# Side-chain replacements in a minibinder against the citrate lyase acyl carrier protein of Nitrobacter

The binder covered a patch of strands and adjoining loops on the Nitrobacter citrate lyase acyl carrier protein, where small nonpolar side chains lay beside an exposed methionine, tyrosine, aspartate and lysine. All structures and all effects of sequence changes were computed, not measured.

Target sequence: MSTWTLVARPEGDGIAADLTIDGGSPLTLGRVEIERLEAALENALAGVDDMYSRISCVNAGNQIVVSVDKITVAALRYDKADLMCSQLKELLAGQGTEFIG

Starting sequence of the 78-residue binder: MSKKLEKQLKLYQEQLKQLKKNMPEFIETVKEEEKHPENLTPERKELNMIVLKKYVQNIPLTKRRIKETKKKIKKAAQ

Predicted structure:
């Protein structure tokens, strides 16, 4: 079962975050990557595989498979993927600095 | 309508370009991981196969969407 922490850090007039999945190495995400991950999760949850950037999310029927730079980093059940999507939206809206899933 | 369809066509064409670029890069990443199989769990192998299957499925799907969109543009121009 995949778990994660998502920790925001201010970067000038932008946003960055560290995403750590299953206690692995942190993935540092700038605003563009946060937006891409949020969009890719939303697309995959809607049944539309998103495989066009360094971040990809595909719908495997019972879970969302997340890859970064062609490395598979997570498999998320739909409720967990929806939670991560919501947390990314809150992060982009400036509504929190630390999220756990 | 034709301008909206032309934007949609360009999107699908770019998606196909990215799929054709990304699939070999993904395969090379998997091959590199398999050089160190002690770090590669059966679960990770299964997830890699799922992603590979998605590349194989989405390329012809996107080609079909391109063909269908071109047909709609041609029909709208008549």
């Amino acid at each position: 079962m995949s778990t994660w922490t998502l920790v925001a850090r201010p970067e000038g007039d932008g946003i960055a975050a560290d995403l750590t999945i299953d206690g692995g190495s942190p993935l540092t995400l700038g605003r563009v990557e946060i937006e891409r991950l949020e969009a890719a999760l939303e697309n995959a949850l809607a049944g539309v595989d998103d495989m066009y950037s360094r971040i990809s999310c595909v719908n495997a029927g019972n879970q969302i498979v997340v890859s970064v730079d062609k490395i598979t980093v997570a498999a998320l059940r739909y409720d967990k993927a929806d939670l991560m999507c919501s947390q990314l939206k809150e992060l982009l809206a400036g509504q929190g600095t630390e999220f756990i899933g | 309508m034709s301008k909206k369809l032309e934007k949609q066509l360009k999107l699908y064409q770019e998606q196909l370009k990215q799929l054709k670029k990304n699939m070999p890069e993904f395969i090379e990443t998997v091959k590199e991981e398999e050089k160190h199989p002690e770090n590669l769990t059966p679960e990770r192998k299964e997830l890699n196969m799922i992603v590979l299957k998605k590349y194989v499925q989405n390329i012809p799907l996107t080609k079909r969407r391109i063909k269908e969109t071109k047909k709609k543009i041609k029909k709208a121009a008549q």

Helix 1 of the binder ran past target loop residues M51, Y52 and K70. Helix 2 lay over target strand residues V58, V65, T72 and A75 and reached target D49, M51 and A60 in the loops. Below, residues belong to the binder unless marked as the target's. Each variant was built on, and compared with, the best design up to that point, termed the working design.

## F26Y+Y55D

Variant F26Y+Y55D was predicted to be strongly affinity-lowering. F26 in helix 1 had rested against target K70, and Y55 in helix 2 against target M51. The variant had no reliable pose, so its contacts could not be read. Placing a carboxylate beside the nonpolar methionine may have been costly, although the added hydroxyl at 26 could also have contributed.

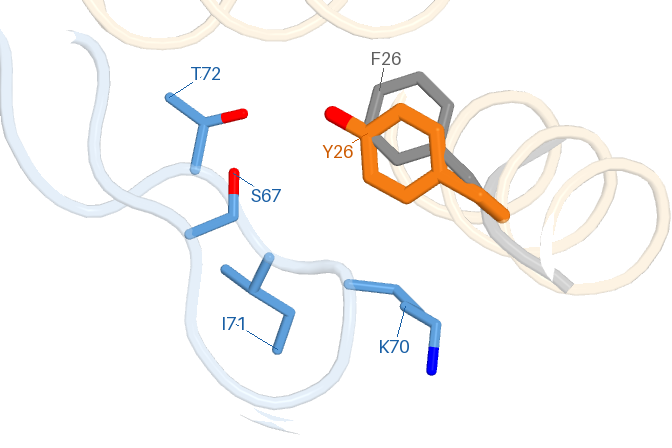
F26Y overlaid on the earlier design's pose near target S67, K70, I71 and T72, with the old side chain gray, the new one orange and target residues blue. In every panel, a dashed line is a polar contact in that particular model; the discussion ignores those that don't recur across predictions.

## L19I+E25D

All told, the L19I+E25D variant was expected to bind far more weakly. In helix 1, L19 had contacted both target M51 and Y52, whereas the β-branched isoleucine reached only the tyrosine. D25 still touched target K70 but lacked the salt bridge made by E25, probably because it was one methylene shorter. Both replacements preserved chemical class while altering reach.

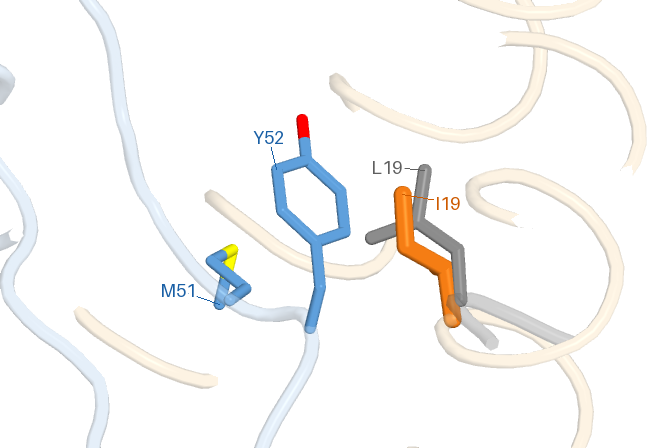
L19I beside target M51 and Y52.

## R44L+V51A

The computed effect of R44L+V51A, both in helix 2, was unfavorable for binding. Leucine stayed against target T72 but could not donate the hydrogen bond that R44 had made to its backbone. A51 gave up the valine's contact with target V65 and only grazed target M51. Either the missing donor or the reduced nonpolar bulk could have been responsible.

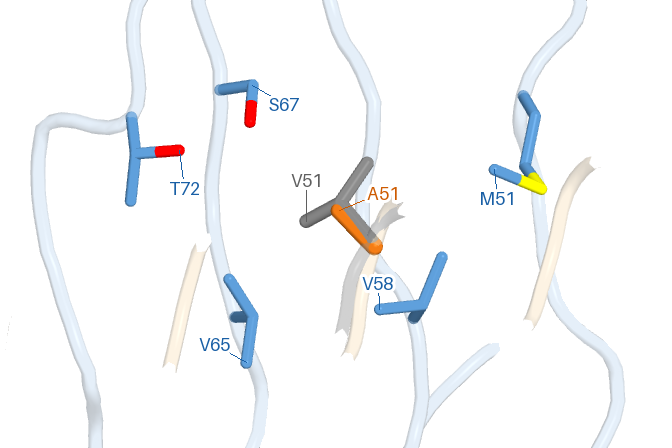
V51A among target M51, V58, V65, S67 and T72.

## Q15Y+L47W

Variant Q15Y+L47W was modelled as sharply affinity-lowering. Q15 in helix 1 had lain against target Y52, while L47 in helix 2 had fitted over target V65, T72 and A75. No dependable binding arrangement emerged. An indole may have been too large for the leucine's place on the strands, but its effect could not be separated from that of the tyrosine.

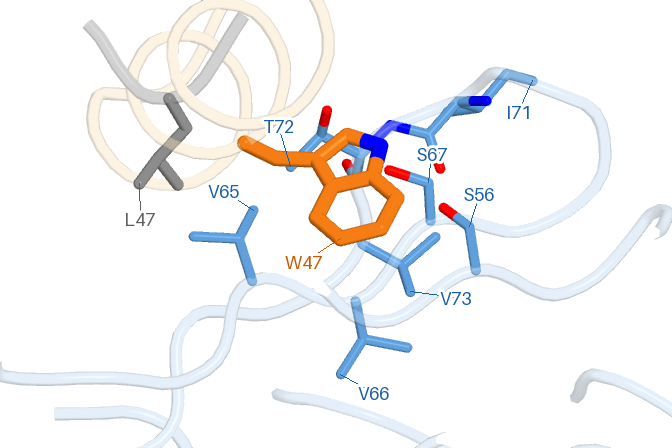
L47W overlaid on the earlier design's pose near target V65, S67, I71 and T72.

## L19A+E25L

Overall, the L19A+E25L variant was predicted to bind much more weakly. Alanine lost target M51 and scarcely reached target Y52. L25 kept contact with target K70 but had no charge to pair with it. N22, between the two replacements, also lost its hydrogen bond to the backbone of target M51, suggesting a looser fit of helix 1 against this loop.

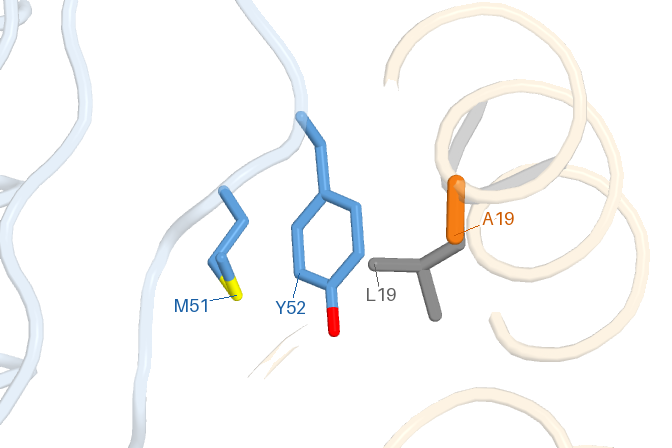
L19A beside target M51 and Y52.

## Q18E+K54S

For Q18E+K54S, the predicted effect on binding was highly unfavorable. E18 contacted target Y52 as the glutamine had. K54 in helix 2 had lain along target D49, M51 and V58, forming a salt bridge with the aspartate and a hydrogen bond to the backbone of target N59. Serine still touched target M51 and V58 and hydrogen-bonded to target D49, but lost the salt bridge and backbone bond. The lysine's length and charge therefore probably mattered, though the new acid at 18 was not excluded.

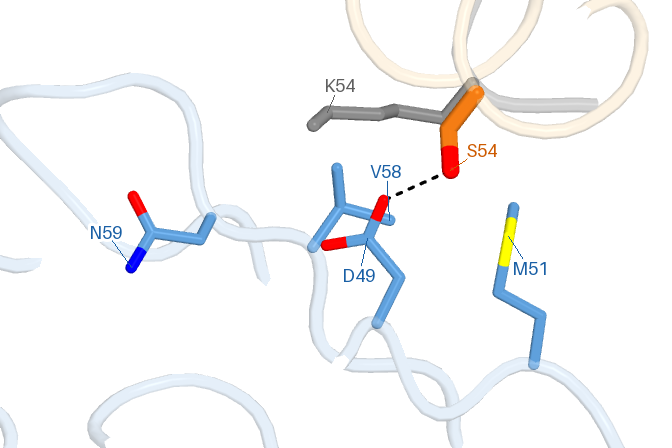
K54S with target D49, M51, V58 and N59.

## N22E+N48P

Variant N22E+N48P was computed to be severely affinity-lowering. N22 had hydrogen-bonded to target K70 and to the backbone of target M51. Glutamate formed a salt bridge with the lysine but lost the backbone bond. P48 lacked the asparagine's hydrogen bond to target T72 and, having no backbone NH, may have distorted helix 2. The new ion pair evidently did not compensate.

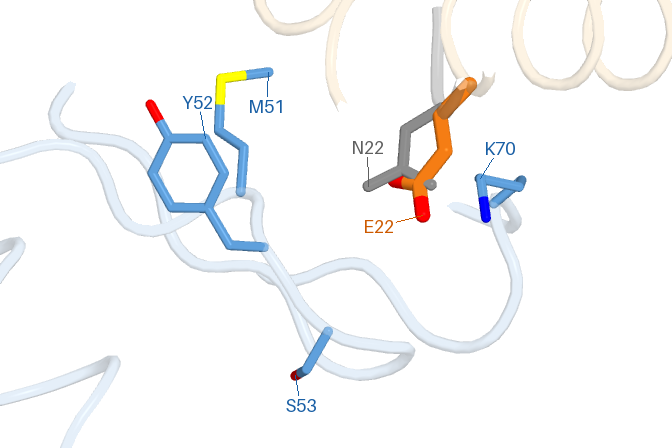
N22E with target M51, Y52, S53 and K70.

## T29V+Y55F

On balance, the T29V+Y55F variant was expected to bind about as well as the working design. V29 in helix 1 retained the contact with target K70, and F55 that with target M51. Each replacement removed a hydroxyl while largely preserving shape, suggesting that neither hydroxyl was essential in this design. The starting sequence remained the working design.

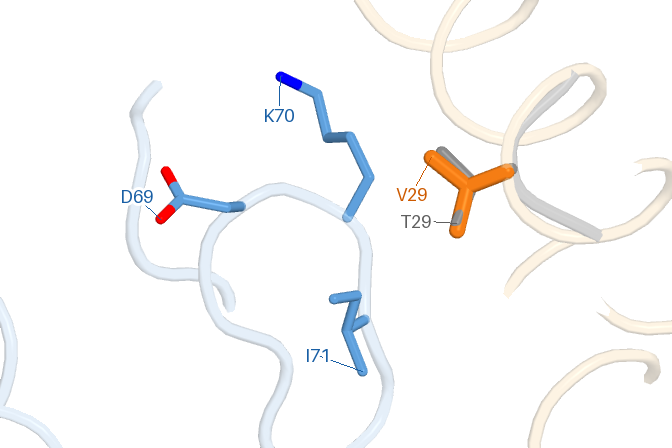
T29V near target D69, K70 and I71.

## Q18A+E33Q

The modelled effect of Q18A+E33Q, both in helix 1, was favorable for binding. Alanine still contacted target Y52, and Q33, like the glutamate before it, only brushed target I71. The unchanged T29 gained a hydrogen bond to the backbone of target K70. A smaller residue at 18, or the removal of charge at 33, may have let the helix settle differently. Both replacements were carried into the working design.

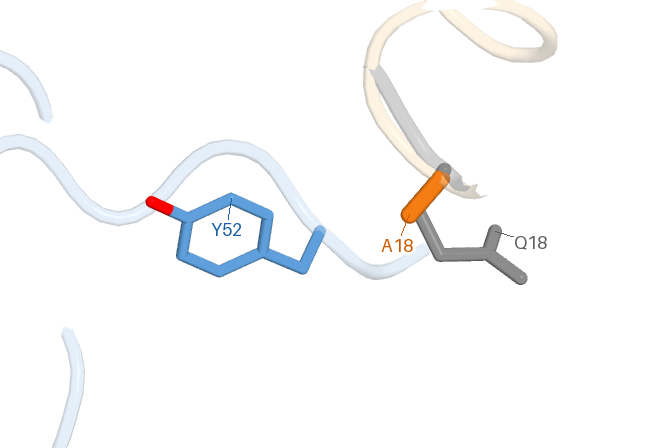
Q18A beside target Y52.

## Q15I+A18Y

Variant Q15I+A18Y was predicted to be markedly affinity-lowering. I15 kept contact with target Y52, and Y18 reached both target Y52 and S53. However, L19 lost target Y52, and the hydrogen bonds from N22 and T29 to the backbones of target M51 and K70, respectively, disappeared. The bulkier ring at 18, perhaps together with the branched residue at 15, appeared to displace helix 1.

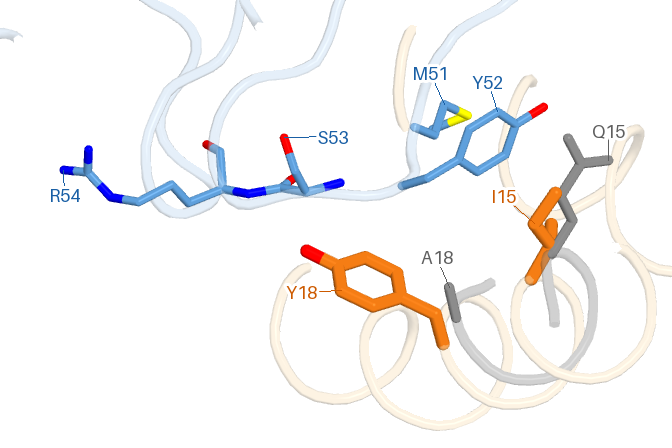
A18Y and Q15I near target M51, Y52, S53 and R54.

## E25R+L47V

All told, the E25R+L47V variant was modelled as binding far more weakly. Arginine replaced the salt bridge with a like charge and hardly met target K70. The shorter V47 retained target V65 and T72 but no longer reached target A75, and neighboring N48 lost its hydrogen bond to target T72. Charge repulsion and poorer coverage of the strands were both plausible causes.

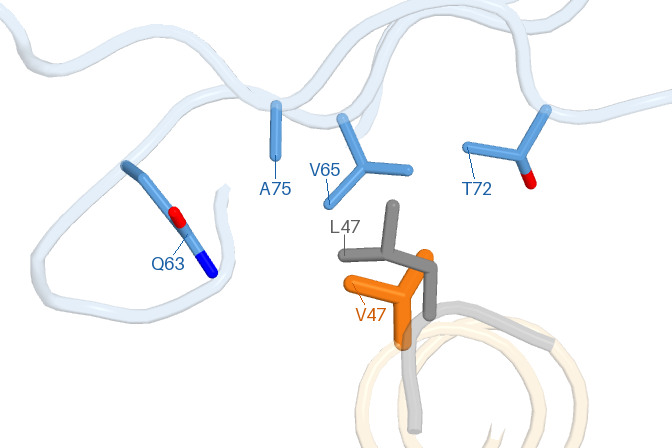
L47V with target Q63, V65, T72 and A75.

## E25D+Y55W

For E25D+Y55W, the expected effect on binding was strongly unfavorable. Aspartate again touched target K70 without a salt bridge, while tryptophan remained on target M51. Elsewhere, L19 lost target M51, and T29 and N48 lost their hydrogen bonds to the target K70 backbone and target T72, respectively. The recurrence implicated the shortened acid, although the larger ring may also have disturbed the fit.

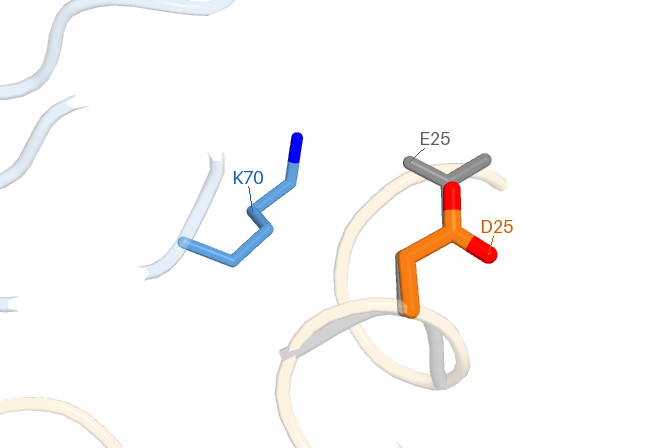
E25D beside target K70.

## A18Y+L19R

Variant A18Y+L19R was computed to be heavily affinity-lowering. A18 and L19 had both rested on target Y52, with the leucine also covering target M51. The variant could not be placed on the target with confidence. A large ring next to a long, charged side chain presumably suited this nonpolar part of the loop poorly.

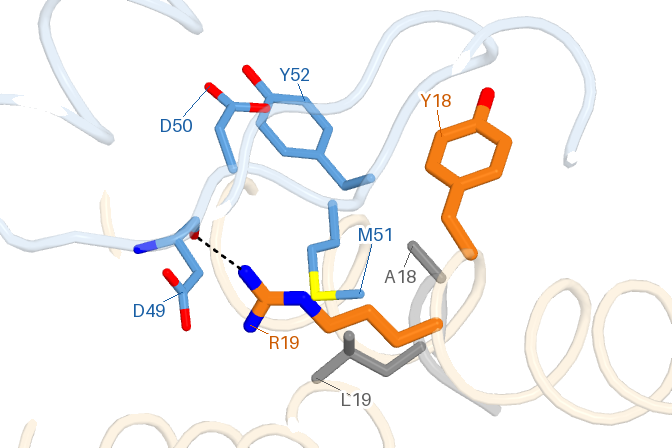
L19R and A18Y near target D49, D50, M51 and Y52.

## N48Q+Y55G

Overall, the N48Q+Y55G variant was predicted to bind more weakly. The longer amide at 48 lost the hydrogen bond to target T72, and glycine left little contact with target M51. F26 gained target S67, but K54 lost target M51 and T29 no longer bonded to the target K70 backbone. Uncovering the methionine probably contributed, as may glycine's low helix propensity.

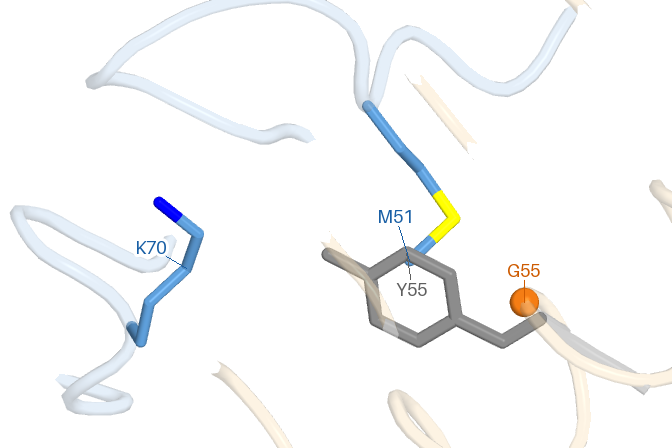
Y55G near target M51 and K70.

## T29S+P42E

The computed effect of T29S+P42E was favorable for binding. Serine preserved both the contact with target K70 and the hydrogen bond to its backbone. Position 42, in helix 2, had no persistent target contact as either residue, and V51 lost its contact with target V65. The contacts thus did not explain the gain. Both replacements joined Q18A+E33Q in the working design.

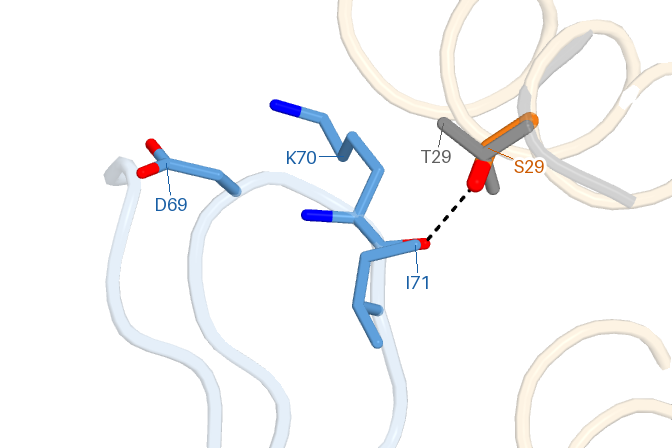
T29S near target D69, K70 and I71.

## K17I+R44K

Variant K17I+R44K was modelled as roughly affinity-preserving. Position 17 in helix 1 did not consistently touch the target before or after. K44 kept the hydrogen bond to the backbone of target T72 and also lay against that residue. Together with the earlier leucine variant, this suggested that a long hydrogen-bond donor suited position 44. Neither replacement was retained.

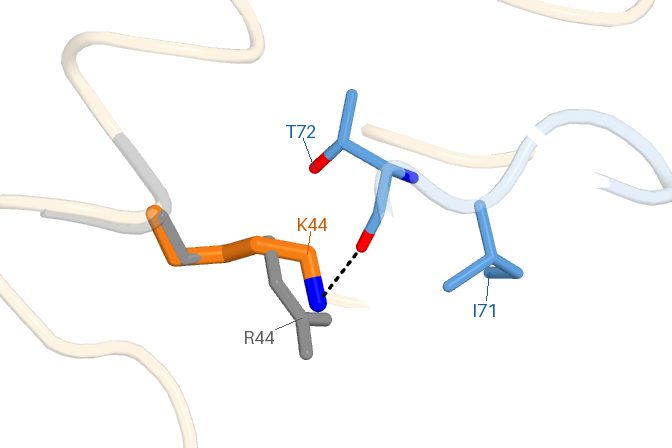
R44K beside target I71 and T72.

## A18W+N58Y

Taken together, A18W+N58Y was expected to bind the target more weakly. W18 contacted target Y52 and S53 and hydrogen-bonded to the backbone of target M51. Y58 in helix 2 kept a hydrogen bond to target D49 and also leaned on target D49 and M51. N22 exchanged its bond to the target M51 backbone for one to target K70, while L19 lost target M51 and E25 lost its close packing against target K70. The added rings seemed to gain contacts at their neighbors' expense.

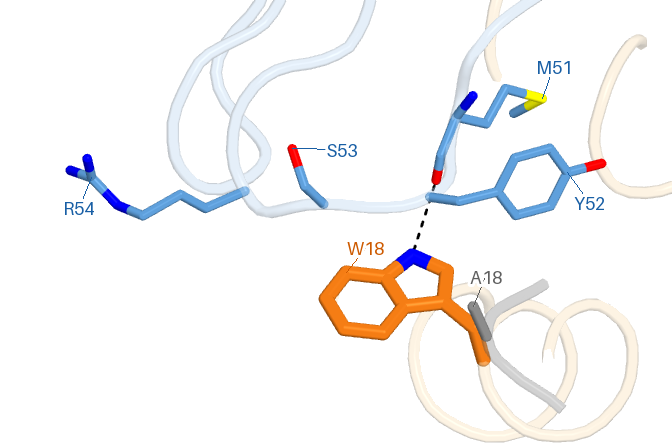
A18W near target M51, Y52, S53 and R54.

## Final design and target preferences

The best design carried Q18A+T29S+E33Q+P42E. It had a confidently modelled interface and was predicted to bind better than the starting sequence.

Final sequence: MSKKLEKQLKLYQEQLKALKKNMPEFIESVKEQEKHPENLTEERKELNMIVLKKYVQNIPLTKRRIKETKKKIKKAAQ

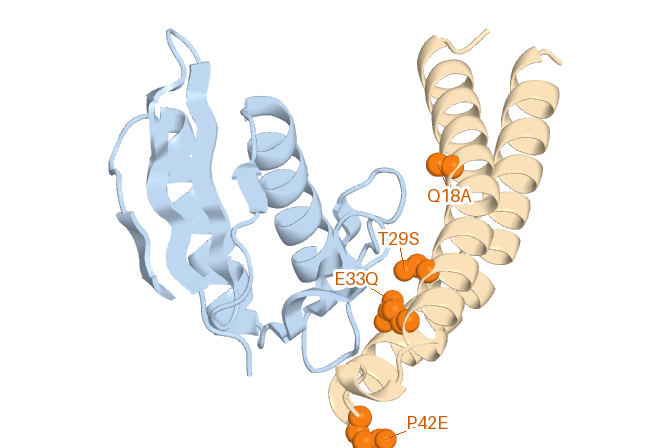
The final complex, with the target pale blue, the binder pale orange and side chains that differ from the start as orange spheres.

Because replacements came in pairs, preferences at single positions remained inferences. Along helix 1, the predictions favored leucine at 19 across target M51 and Y52, flanked by Q15 and a small residue at 18, with N22 bonding to the target M51 backbone. Around target K70, they favored a full-length glutamate at 25, phenylalanine at 26 and a small residue at 29, where serine could bond to the backbone.

Along helix 2, they favored arginine or lysine at 44 and asparagine at 48 for hydrogen bonds to target T72, and leucine at 47 over target V65, T72 and A75. Lysine at 54 paired with target D49, which N58 also bonded, and tyrosine or phenylalanine at 55 covered target M51. I50 contacted target A60 but was never varied.

The predictions argued against large aromatics at 18 or 47, shortening or recharging E25, truncating K54, replacing L19, proline at 48, and glycine, aspartate or tryptophan at 55. Added bulk did not help when it displaced existing contacts with the target loops.